# Reshaping a nanobody against plastocyanin

Our target is plastocyanin from an unclassified Candidatus Nitrotoga, a member of a family of small copper proteins that carry electrons.

Here is its sequence, which may be just one domain of the protein: MGLAAISMTVSAAPNEASGEYHATRKPITVTIDAFQFQPDKIRIKRGQSVIFINKDEVPHTVTPDKNAHFVPSGIIKGGEQHEVLFDSAGVQNYSCDFHPSMRGRVIVK

And here is our starting binder, a nanobody of 113 residues: DVQLQASGGGSVQAGGSLRLSCVASQNVYSFAAIGWYRQVPGSQRERVALILGSYIEYAGSVEGRFTISRDNAKNSIYLQMNNLKPEDSAVYYCRARDRGDYWGQGTQVTVSS

Predicted starting complex, target first:
Amino acid sequence: MGLAAISMTVSAAPNEASGEYHATRKPITVTIDAFQFQPDKIRIKRGQSVIFINKDEVPHTVTPDKNAHFVPSGIIKGGEQHEVLFDSAGVQNYSCDFHPSMRGRVIVK
Amino acid sequence: DVQLQASGGGSVQAGGSLRLSCVASQNVYSFAAIGWYRQVPGSQRERVALILGSYIEYAGSVEGRFTISRDNAKNSIYLQMNNLKPEDSAVYYCRARDRGDYWGQGTQVTVSS
Repeated sequence: MGLAAISMTVSAAPNEASGEYHATRKPITVTIDAFQFQPDKIRIKRGQSVIFINKDEVPHTVTPDKNAHFVPSGIIKGGEQHEVLFDSAGVQNYSCDFHPSMRGRVIVK
Repeated sequence: DVQLQASGGGSVQAGGSLRLSCVASQNVYSFAAIGWYRQVPGSQRERVALILGSYIEYAGSVEGRFTISRDNAKNSIYLQMNNLKPEDSAVYYCRARDRGDYWGQGTQVTVSS
């Protein structure tokens, strides 16, 4: 349902300098509202997930453009949300399959 | 301002057919979403058919019996309703969306057993 950084339970107590895997990062969210992605441009680190929250009543998709490399969301029904993992560095452009003018961009470092 | 005018409702016996029309004051291809909704008194409106670009979706209760379509030349949206059942009785509304949200006035469909 929701997203934490890598949908895993953290296996050990973290500290700032420890060797524990840190999965406490606040999930980044993008809202789909009025046939727009908001914000329509974000910057994240490789391996971070983004939660796409569809506030429109109608379905939308988060679909990679030709040069983007991530698993598409599929149909996100109205009022639902979907976690998308961005594990490839670079500019990941995307759009809604139903509305080609609905575009967004994730810059992955 | 966008205006939608729905018509074509009426009374029919179960098993019959009706065709609803919705005429828009603007080009219907300019909307991001177009649909037909229905409401029985005391209930929320439910979507029965939706067009999103080339994607078409129906409520499970009407799939195979209802067909949504558009007519370019007449700025019109249609709902062909076949094999009507008493539970299809409702007020039907057309809806169009872009960044705005536009509803037609209702047209009553009554299906007698």

We number residues sequentially along each chain, without an antibody numbering scheme. The site lies in the target's loops. It offers nonpolar surface at A34, F35, V58, P59, I75 and F98, polar groups at H99 and S101, and a negative charge at E57. Every structure and binding effect here is computed rather than measured.

At the start, the binder's CDR1 rests on target F35 through A32 and A33. In CDR2, L50 and L52 cover target V58 and P59, while Y55 lies against target I75 and F98. Framework residues Y37 and R47 join CDR3's R95 around target E57. The binder has an E57 of its own, so keep the two apart. A script chooses the replacements, always applying them to the best design so far.

## 1. R95→K

According to the prediction, R95→K makes the binder worse at holding the target. The arginine, in CDR3, forms a salt bridge with target E57. Lysine keeps the positive charge, though with less reach and fewer hydrogen-bond donors. The mutant cannot be placed on the target with confidence, so we cannot say what becomes of the bridge. We keep the starting design.

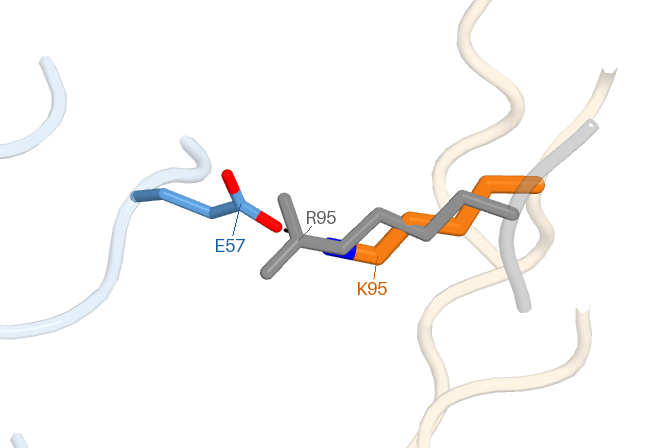
R95→K beside target E57, with the old side chain in gray, the new one in orange and the target's residues in blue. Each close-up shows one of several predicted models, with close polar atoms joined by dashes; a bond that most other predictions lack is treated as absent in the text.

## 2. L52→Q/G53→S/R97→M

The computed binding call for L52→Q/G53→S/R97→M is a gain. In CDR2, L52 sits against target V58, P59, F98 and H99. Glutamine keeps most of that packing and adds hydrogen bonds to the target's P59 backbone and to H99. Next door, S53 only grazes target F98, as the glycine does. In CDR3, M97 preserves the arginine's contact with target F35 and also reaches V58.

Plausibly, the amide satisfies polar groups among the nonpolar ones, while methionine suits an oily surface. This mutant cannot divide the credit, and we carry all three replacements forward.

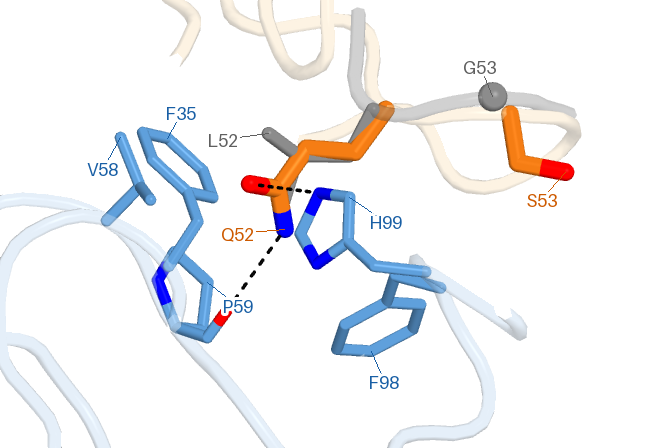
L52→Q and G53→S, with target F35, V58, P59, F98 and H99.

## 3. A32→Q/R99→G

Relative to the best design so far, A32→Q/R99→G is predicted to favor complex formation. In CDR1, A32 touches target F35 and makes a backbone hydrogen bond to target H99. Glutamine retains these contacts and also lies against that histidine. In CDR3, R99 leans on target Q36, whereas glycine merely brushes target A34 and F35. The gain may come from the added packing, from shedding a bulky charge, or from both. We keep the pair.

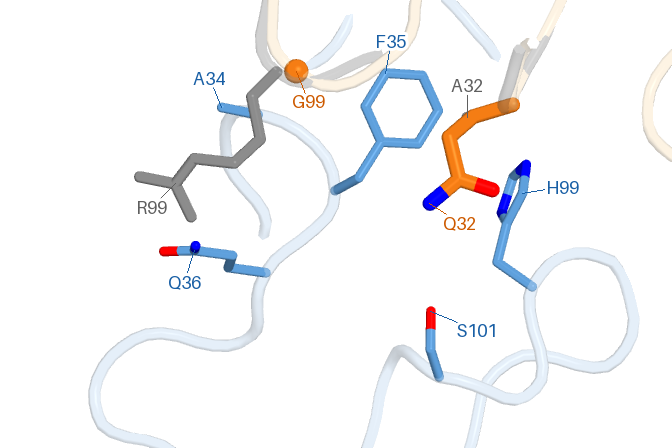
A32→Q/R99→G, with target A34, F35, Q36, H99 and S101.

## 4. Q52→V/G99→R

If we make Q52→V/G99→R, the binder is expected to bind much less strongly. Valine still meets target V58, P59 and F98, but its side chain cannot form hydrogen bonds, and it loses touch with target H99. Binder R99 returns to target Q36 with packing and a hydrogen bond. Elsewhere, binder Y55 gains target P59 and binder A33 comes off target F35. Losing the glutamine's polar contacts is a likely cost, though the arginine may contribute. Neither replacement stays.

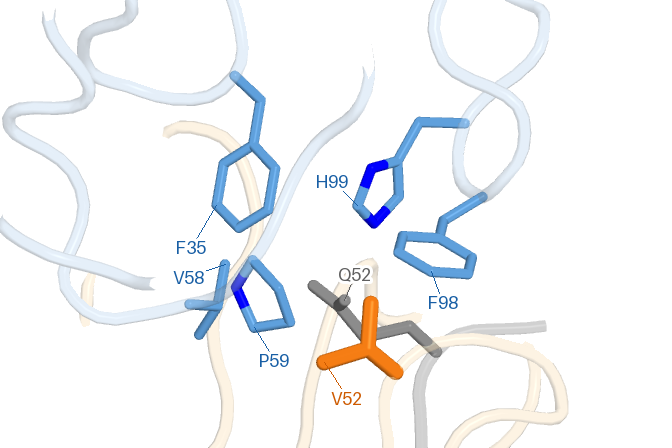
Q52→V among target F35, V58, P59, F98 and H99.

## 5. A33→K/L50→S

The prediction has A33→K/L50→S making the binder far worse at holding the target. Think about what these residues cover: A33 in CDR1 sits on target F35, and L50 in CDR2 on target V58 and P59. A long charged side chain and a small polar one both seem poor matches for such nonpolar partners. That is only an inference, because no reliable complex emerges. We discard the pair.

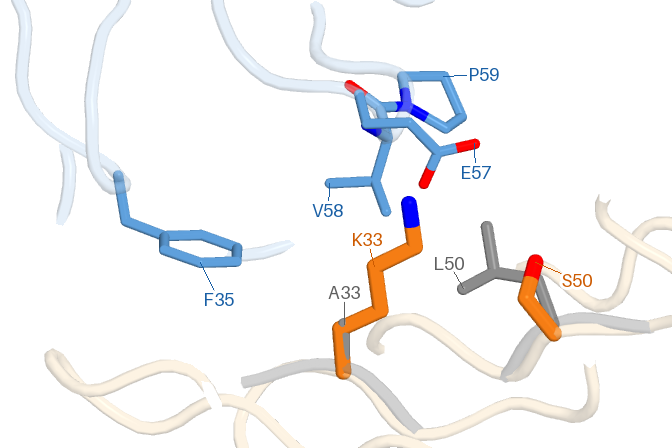
A33→K/L50→S laid onto the earlier design's pose, with target F35, E57, V58 and P59.

## 6. A33→E/Y55→L

For A33→E/Y55→L, the modelled result is a large loss in binding. In the existing arrangement, glutamate would bring a charge up to the ring of target F35. Leucine would remove the CDR2 aromatic ring that spans target I75 and F98. Either could hurt, but the mutant's position on the target is uncertain, and we leave both behind.

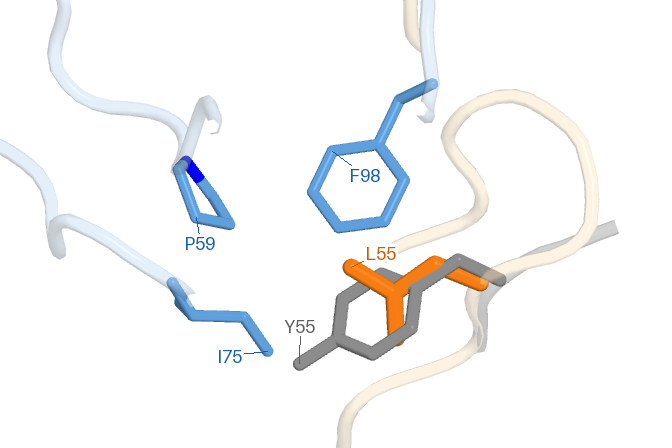
Y55→L overlaid on the earlier design's pose, near target P59, I75 and F98.

## 7. Q52→Y/S53→D/Y55→E

Compared with the best design so far, Q52→Y/S53→D/Y55→E is predicted to strongly disfavor complex formation. All three original CDR2 residues border target F98, although S53 hardly makes contact. The replacements remove the hydrogen-bonding amide and put two acids near a hydrophobic ring, which may be costly because carboxylates prefer water. We have no dependable structure to check that against, and the mutant is dropped.

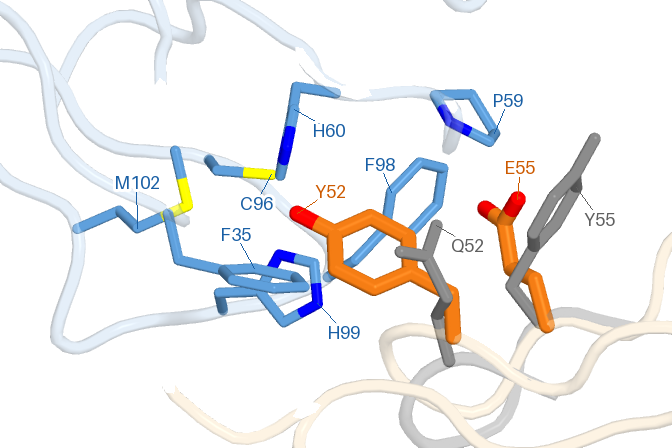
Q52→Y and Y55→E on the earlier design's pose, with target residues including F35, P59, F98 and H99.

## 8. Q52→Y/G99→R

With Q52→Y/G99→R, we expect much weaker binding. Here we do have contacts to inspect. Tyrosine rests on target V58, P59 and F98, without the glutamine's hydrogen bonds. Binder R99 again bonds to target Q36. Meanwhile, binder R47 loses its salt bridge to target E57, binder L50 leaves target P59, and binder Y55 leaves target I75. Perhaps the large ring nudges the whole interface out of place, although two replacements are in play. We keep neither.

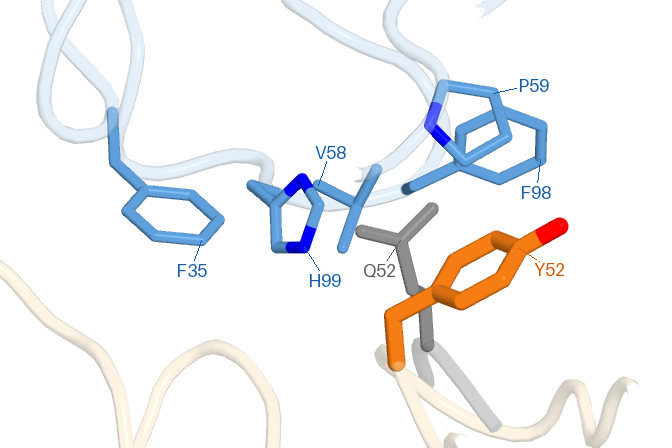
Q52→Y, with target F35, V58, P59, F98 and H99.

## 9. L50→S

According to the prediction, L50→S leaves the binder far less able to hold the target. This time the serine comes alone, so we know it is enough for a large loss without A33→K. No convincing pose is found, but the likely reason is that serine is too small and polar to cover target V58 and P59 as leucine does. L50 stays.

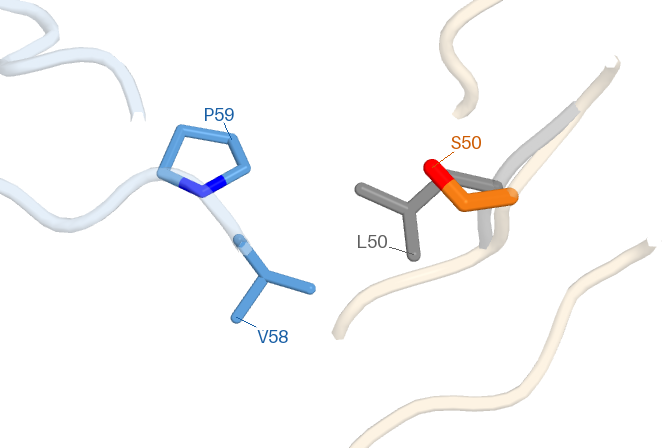
L50→S superimposed on the earlier design's pose, beside target V58 and P59.

## 10. L50→V

The computed call for L50→V is a large loss in binding. Valine is nonpolar, so hydrophobicity alone does not seem sufficient here. It is shorter than leucine and branches closer to the backbone, and it may fail to reach target V58 and P59. The mutant's placement is too uncertain to confirm this, and we retain leucine.

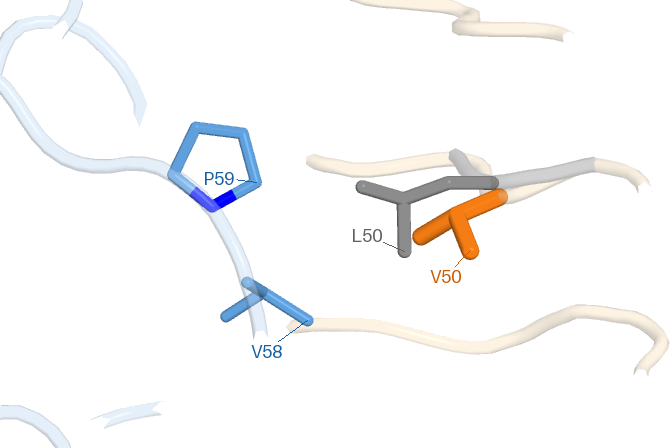
L50→V laid onto the earlier design's pose, with target V58 and P59.

## 11. L50→I/Y55→F/E57→I

Against the best design so far, L50→I/Y55→F/E57→I is modelled as strongly disfavoring the complex. Two of these CDR2 replacements look mild. Isoleucine rearranges the branching that faces target V58 and P59, and phenylalanine keeps a ring for target I75 and F98 while dropping the hydroxyl. The third removes the charge of binder E57, which only skims target P59. Without a trustworthy pose we cannot assign blame, and none is carried forward.

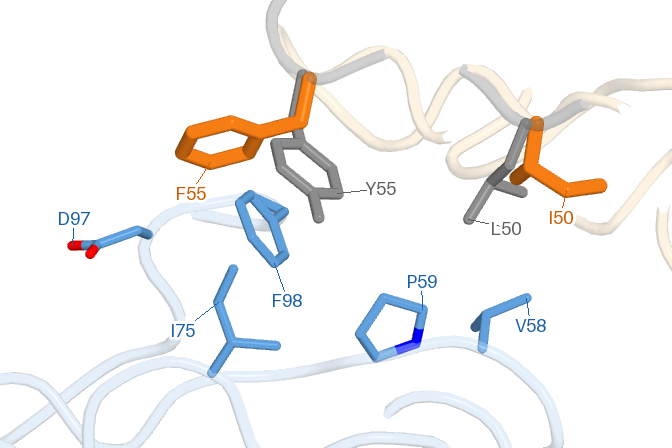
Y55→F and L50→I on the earlier design's pose, with target V58, P59, I75, D97 and F98.

## 12. E57→L

If the binder takes E57→L, it is predicted to bind far less strongly. You might think a residue that scarcely meets target P59 is free to vary, or that leucine would suit a proline neighbor. Yet the mutant finds no well-defined position on the target. The contacts do not explain this result. We keep the binder's glutamate.

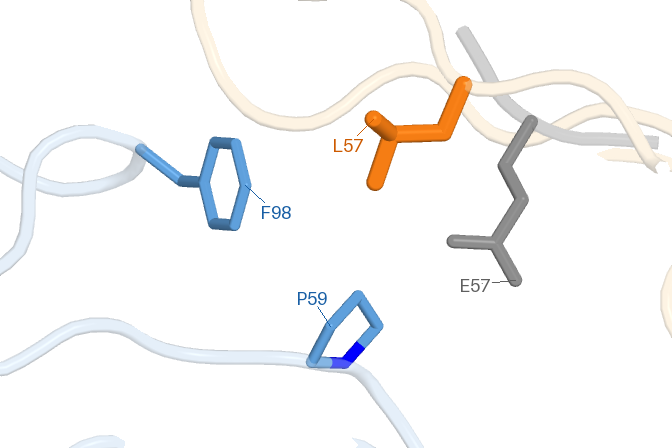
Binder E57→L, near target P59 and F98.

## 13. S53→G/E57→N

In the prediction, S53→G/E57→N makes the binder much worse at holding the target. Binder S53 only grazes target F98, as binder E57 does target P59, and the mutant gives no reliable contacts to compare. Glycine might loosen CDR2, or the lost charge might matter, since every mutant that replaces binder E57 fares badly. These are guesses, and we set the pair aside.

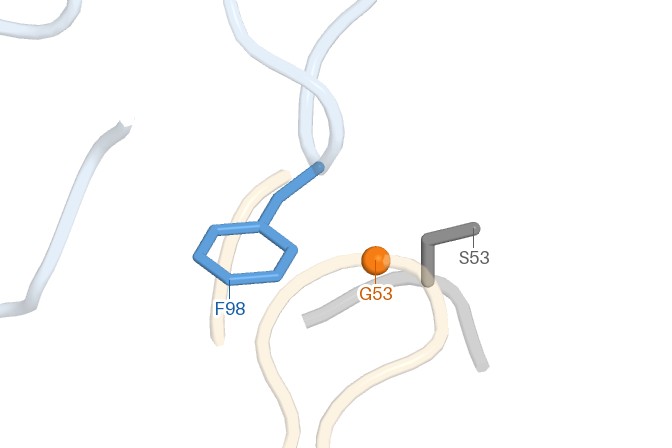
S53→G overlaid on the earlier design's pose, next to target F98.

## 14. R95→K

The computed binding call for R95→K, on the present design, is a gain. Lysine keeps the salt bridge to target E57, and nearby binder M97 now settles against that glutamate too. Perhaps the slimmer side chain lets CDR3 fit more closely.

Remember that this same replacement loses in mutant 1. Five other positions now differ, including the methionine at binder position 97, so the choice between arginine and lysine appears to depend on the rest of the binder. We carry K95 forward.

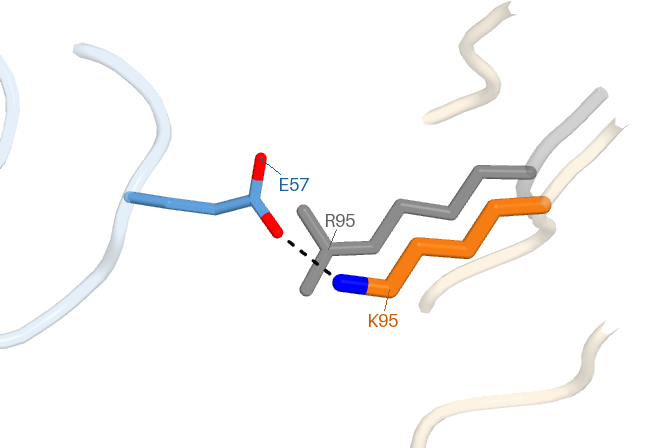
R95→K, with target E57.

## 15. Q52→L

Relative to the best design so far, now with K95, Q52→L is predicted to disfavor complex formation. Leucine touches target P59 and F98 but gives up the packing against target V58 and H99, along with the hydrogen bonds. Binder A33 also loses target F35, and binder L50 loses target P59. This reversal isolates one replacement from mutant 2 and supports a contribution from the glutamine itself, probably through polar contacts that help seat its neighbors. Q52 stays.

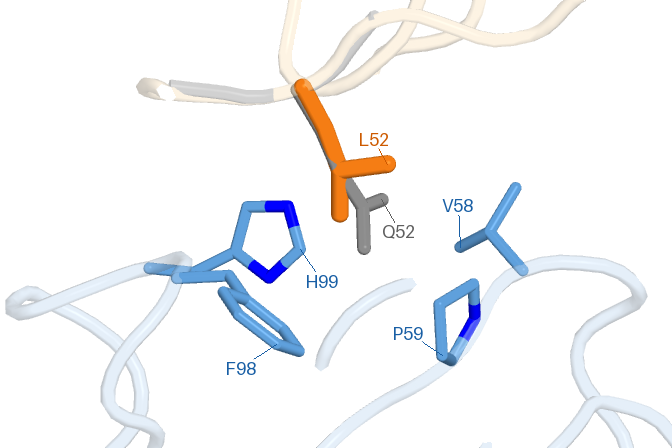
Q52→L among target V58, P59, F98 and H99.

## 16. Q52→M/Y55→R/G99→Q

Given Q52→M/Y55→R/G99→Q, the binder is expected to bind much more weakly. Methionine is about as long as glutamine but lacks the amide that bonds to target P59 and H99. Arginine puts a charge where binder Y55 now covers target P59, I75 and F98. The new glutamine in CDR3 adds bulk near target A34 and F35. Any of these may matter, and the complex is too uncertain to tell us which. We drop all three.

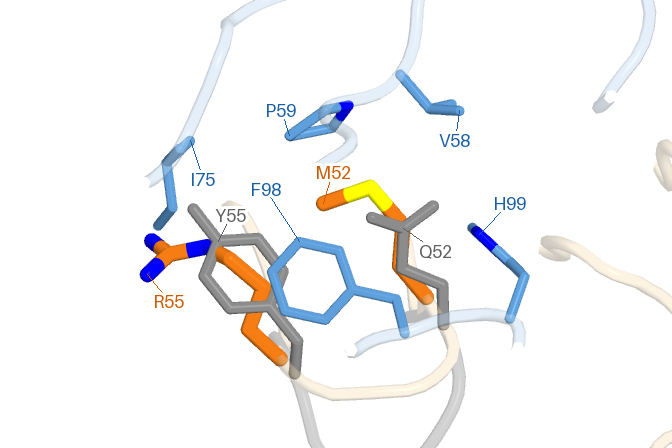
Q52→M and Y55→R on the earlier design's pose, with target V58, P59, I75, F98 and H99.

## 17. Q32→A

According to the prediction, Q32→A greatly weakens the binder's hold on the target. Glutamine lies against target F35 and H99 and makes a backbone hydrogen bond to the histidine, while alanine here keeps no consistent contact. Binder A33 and M97 both come away from target F35, although binder Q52 gains packing against target P59.

Alanine does make contact in the starting design, so context matters again. In this design, the longer side chain seems to steady the whole patch around target F35, and we keep it.

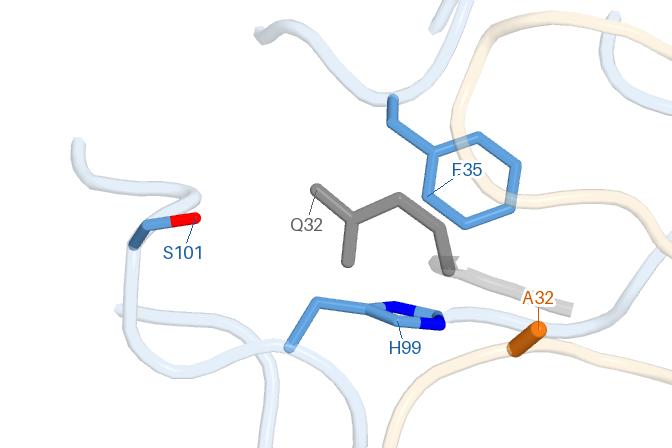
Q32→A, with target F35, H99 and S101.

## 18. Q52→L/K95→R/G99→R

For Q52→L/K95→R/G99→R, the modelled result is a large loss in binding. All three restore starting residues, and no credible pose results. Leucine cannot make the glutamine's hydrogen bonds to target P59 and H99, and mutant 14 prefers lysine opposite target E57. Those costs may add up, while the share of binder R99 is unknown. The best design so far stands.

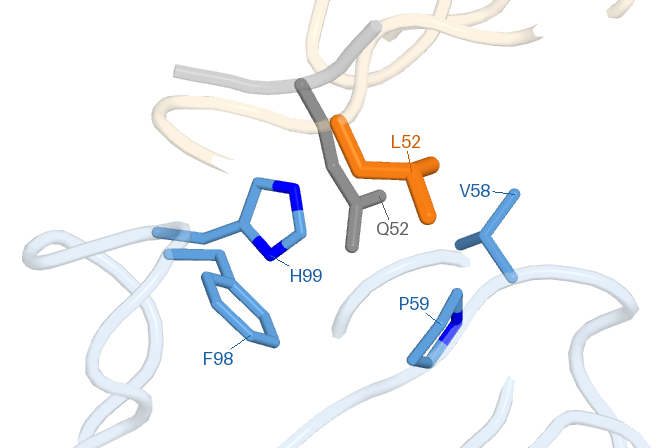
Q52→L laid onto the earlier design's pose, with target V58, P59, F98 and H99.

## 19. Q52→Y

Compared with the best design so far, Q52→Y is predicted to strongly disfavor complex formation. Tyrosine covers target V58, P59 and F98, but the hydrogen bonds and the packing against target H99 disappear. As in mutant 8, binder L50 loses target P59 and binder Y55 loses target I75, now without any change at binder position 99. The ring probably crowds its neighbors while failing to stand in for the amide. We keep glutamine.

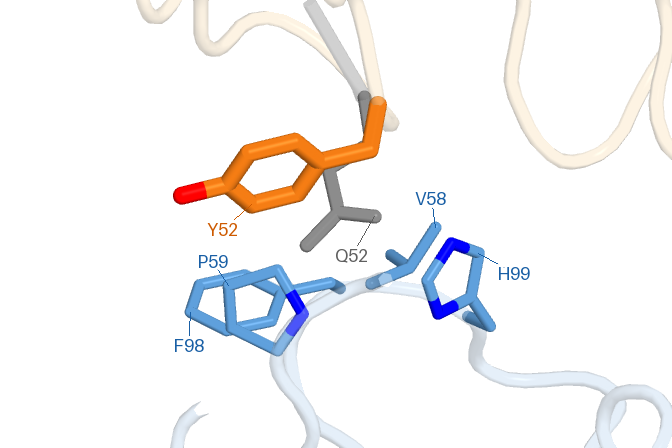
Q52→Y among target V58, P59, F98 and H99.

## The best design overall

Mutant 14 is our best design, carrying A32→Q/L52→Q/G53→S/R95→K/R97→M/R99→G. Its predicted binding is far better than the start's, and the modelled interface is moderately confident.

Here is its sequence: DVQLQASGGGSVQAGGSLRLSCVASQNVYSFQAIGWYRQVPGSQRERVALIQSSYIEYAGSVEGRFTISRDNAKNSIYLQMNNLKPEDSAVYYCKAMDGGDYWGQGTQVTVSS

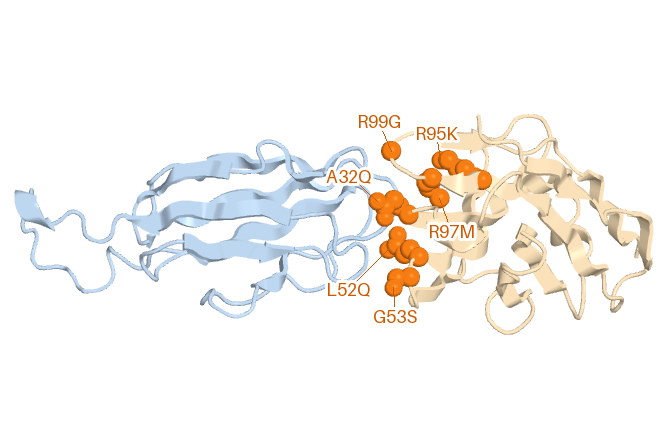
The whole final complex, with the target in pale blue, the binder in pale orange and the side chains that differ from the start as orange spheres.

## What this target wants from a binder

So what do the predictions favor? They favor nonpolar packing combined with well-placed polar groups. The clearest cases are the binder's glutamines at 32 and 52, each supported by a reversal made alone. Q32 lies across target F35 and H99, while Q52 packs into the site and hydrogen-bonds to target H99 and the P59 backbone.

Around them, the predictions favor leucine at binder position 50, over target V58 and P59. The best design also has a small A33 and a flexible, nonpolar M97 on target F35, and an aromatic Y55 across target P59, I75 and F98. These three, like binder S53 and G99, are never varied alone, so their case is less firm. Target E57 is met by hydrogen bonds from binder Y37 and R47 and by positive charge from R47 and position 95, where lysine is preferred only in the improved background.

The predictions argue against trading the amide at binder position 52 for a hydrophobic or aromatic side chain, shortening 32 or 50, and replacing the binder's own E57, however slight its contact looks. More tentatively, they favor keeping charge away from binder positions 33 and 55, which face the target's phenylalanine rings.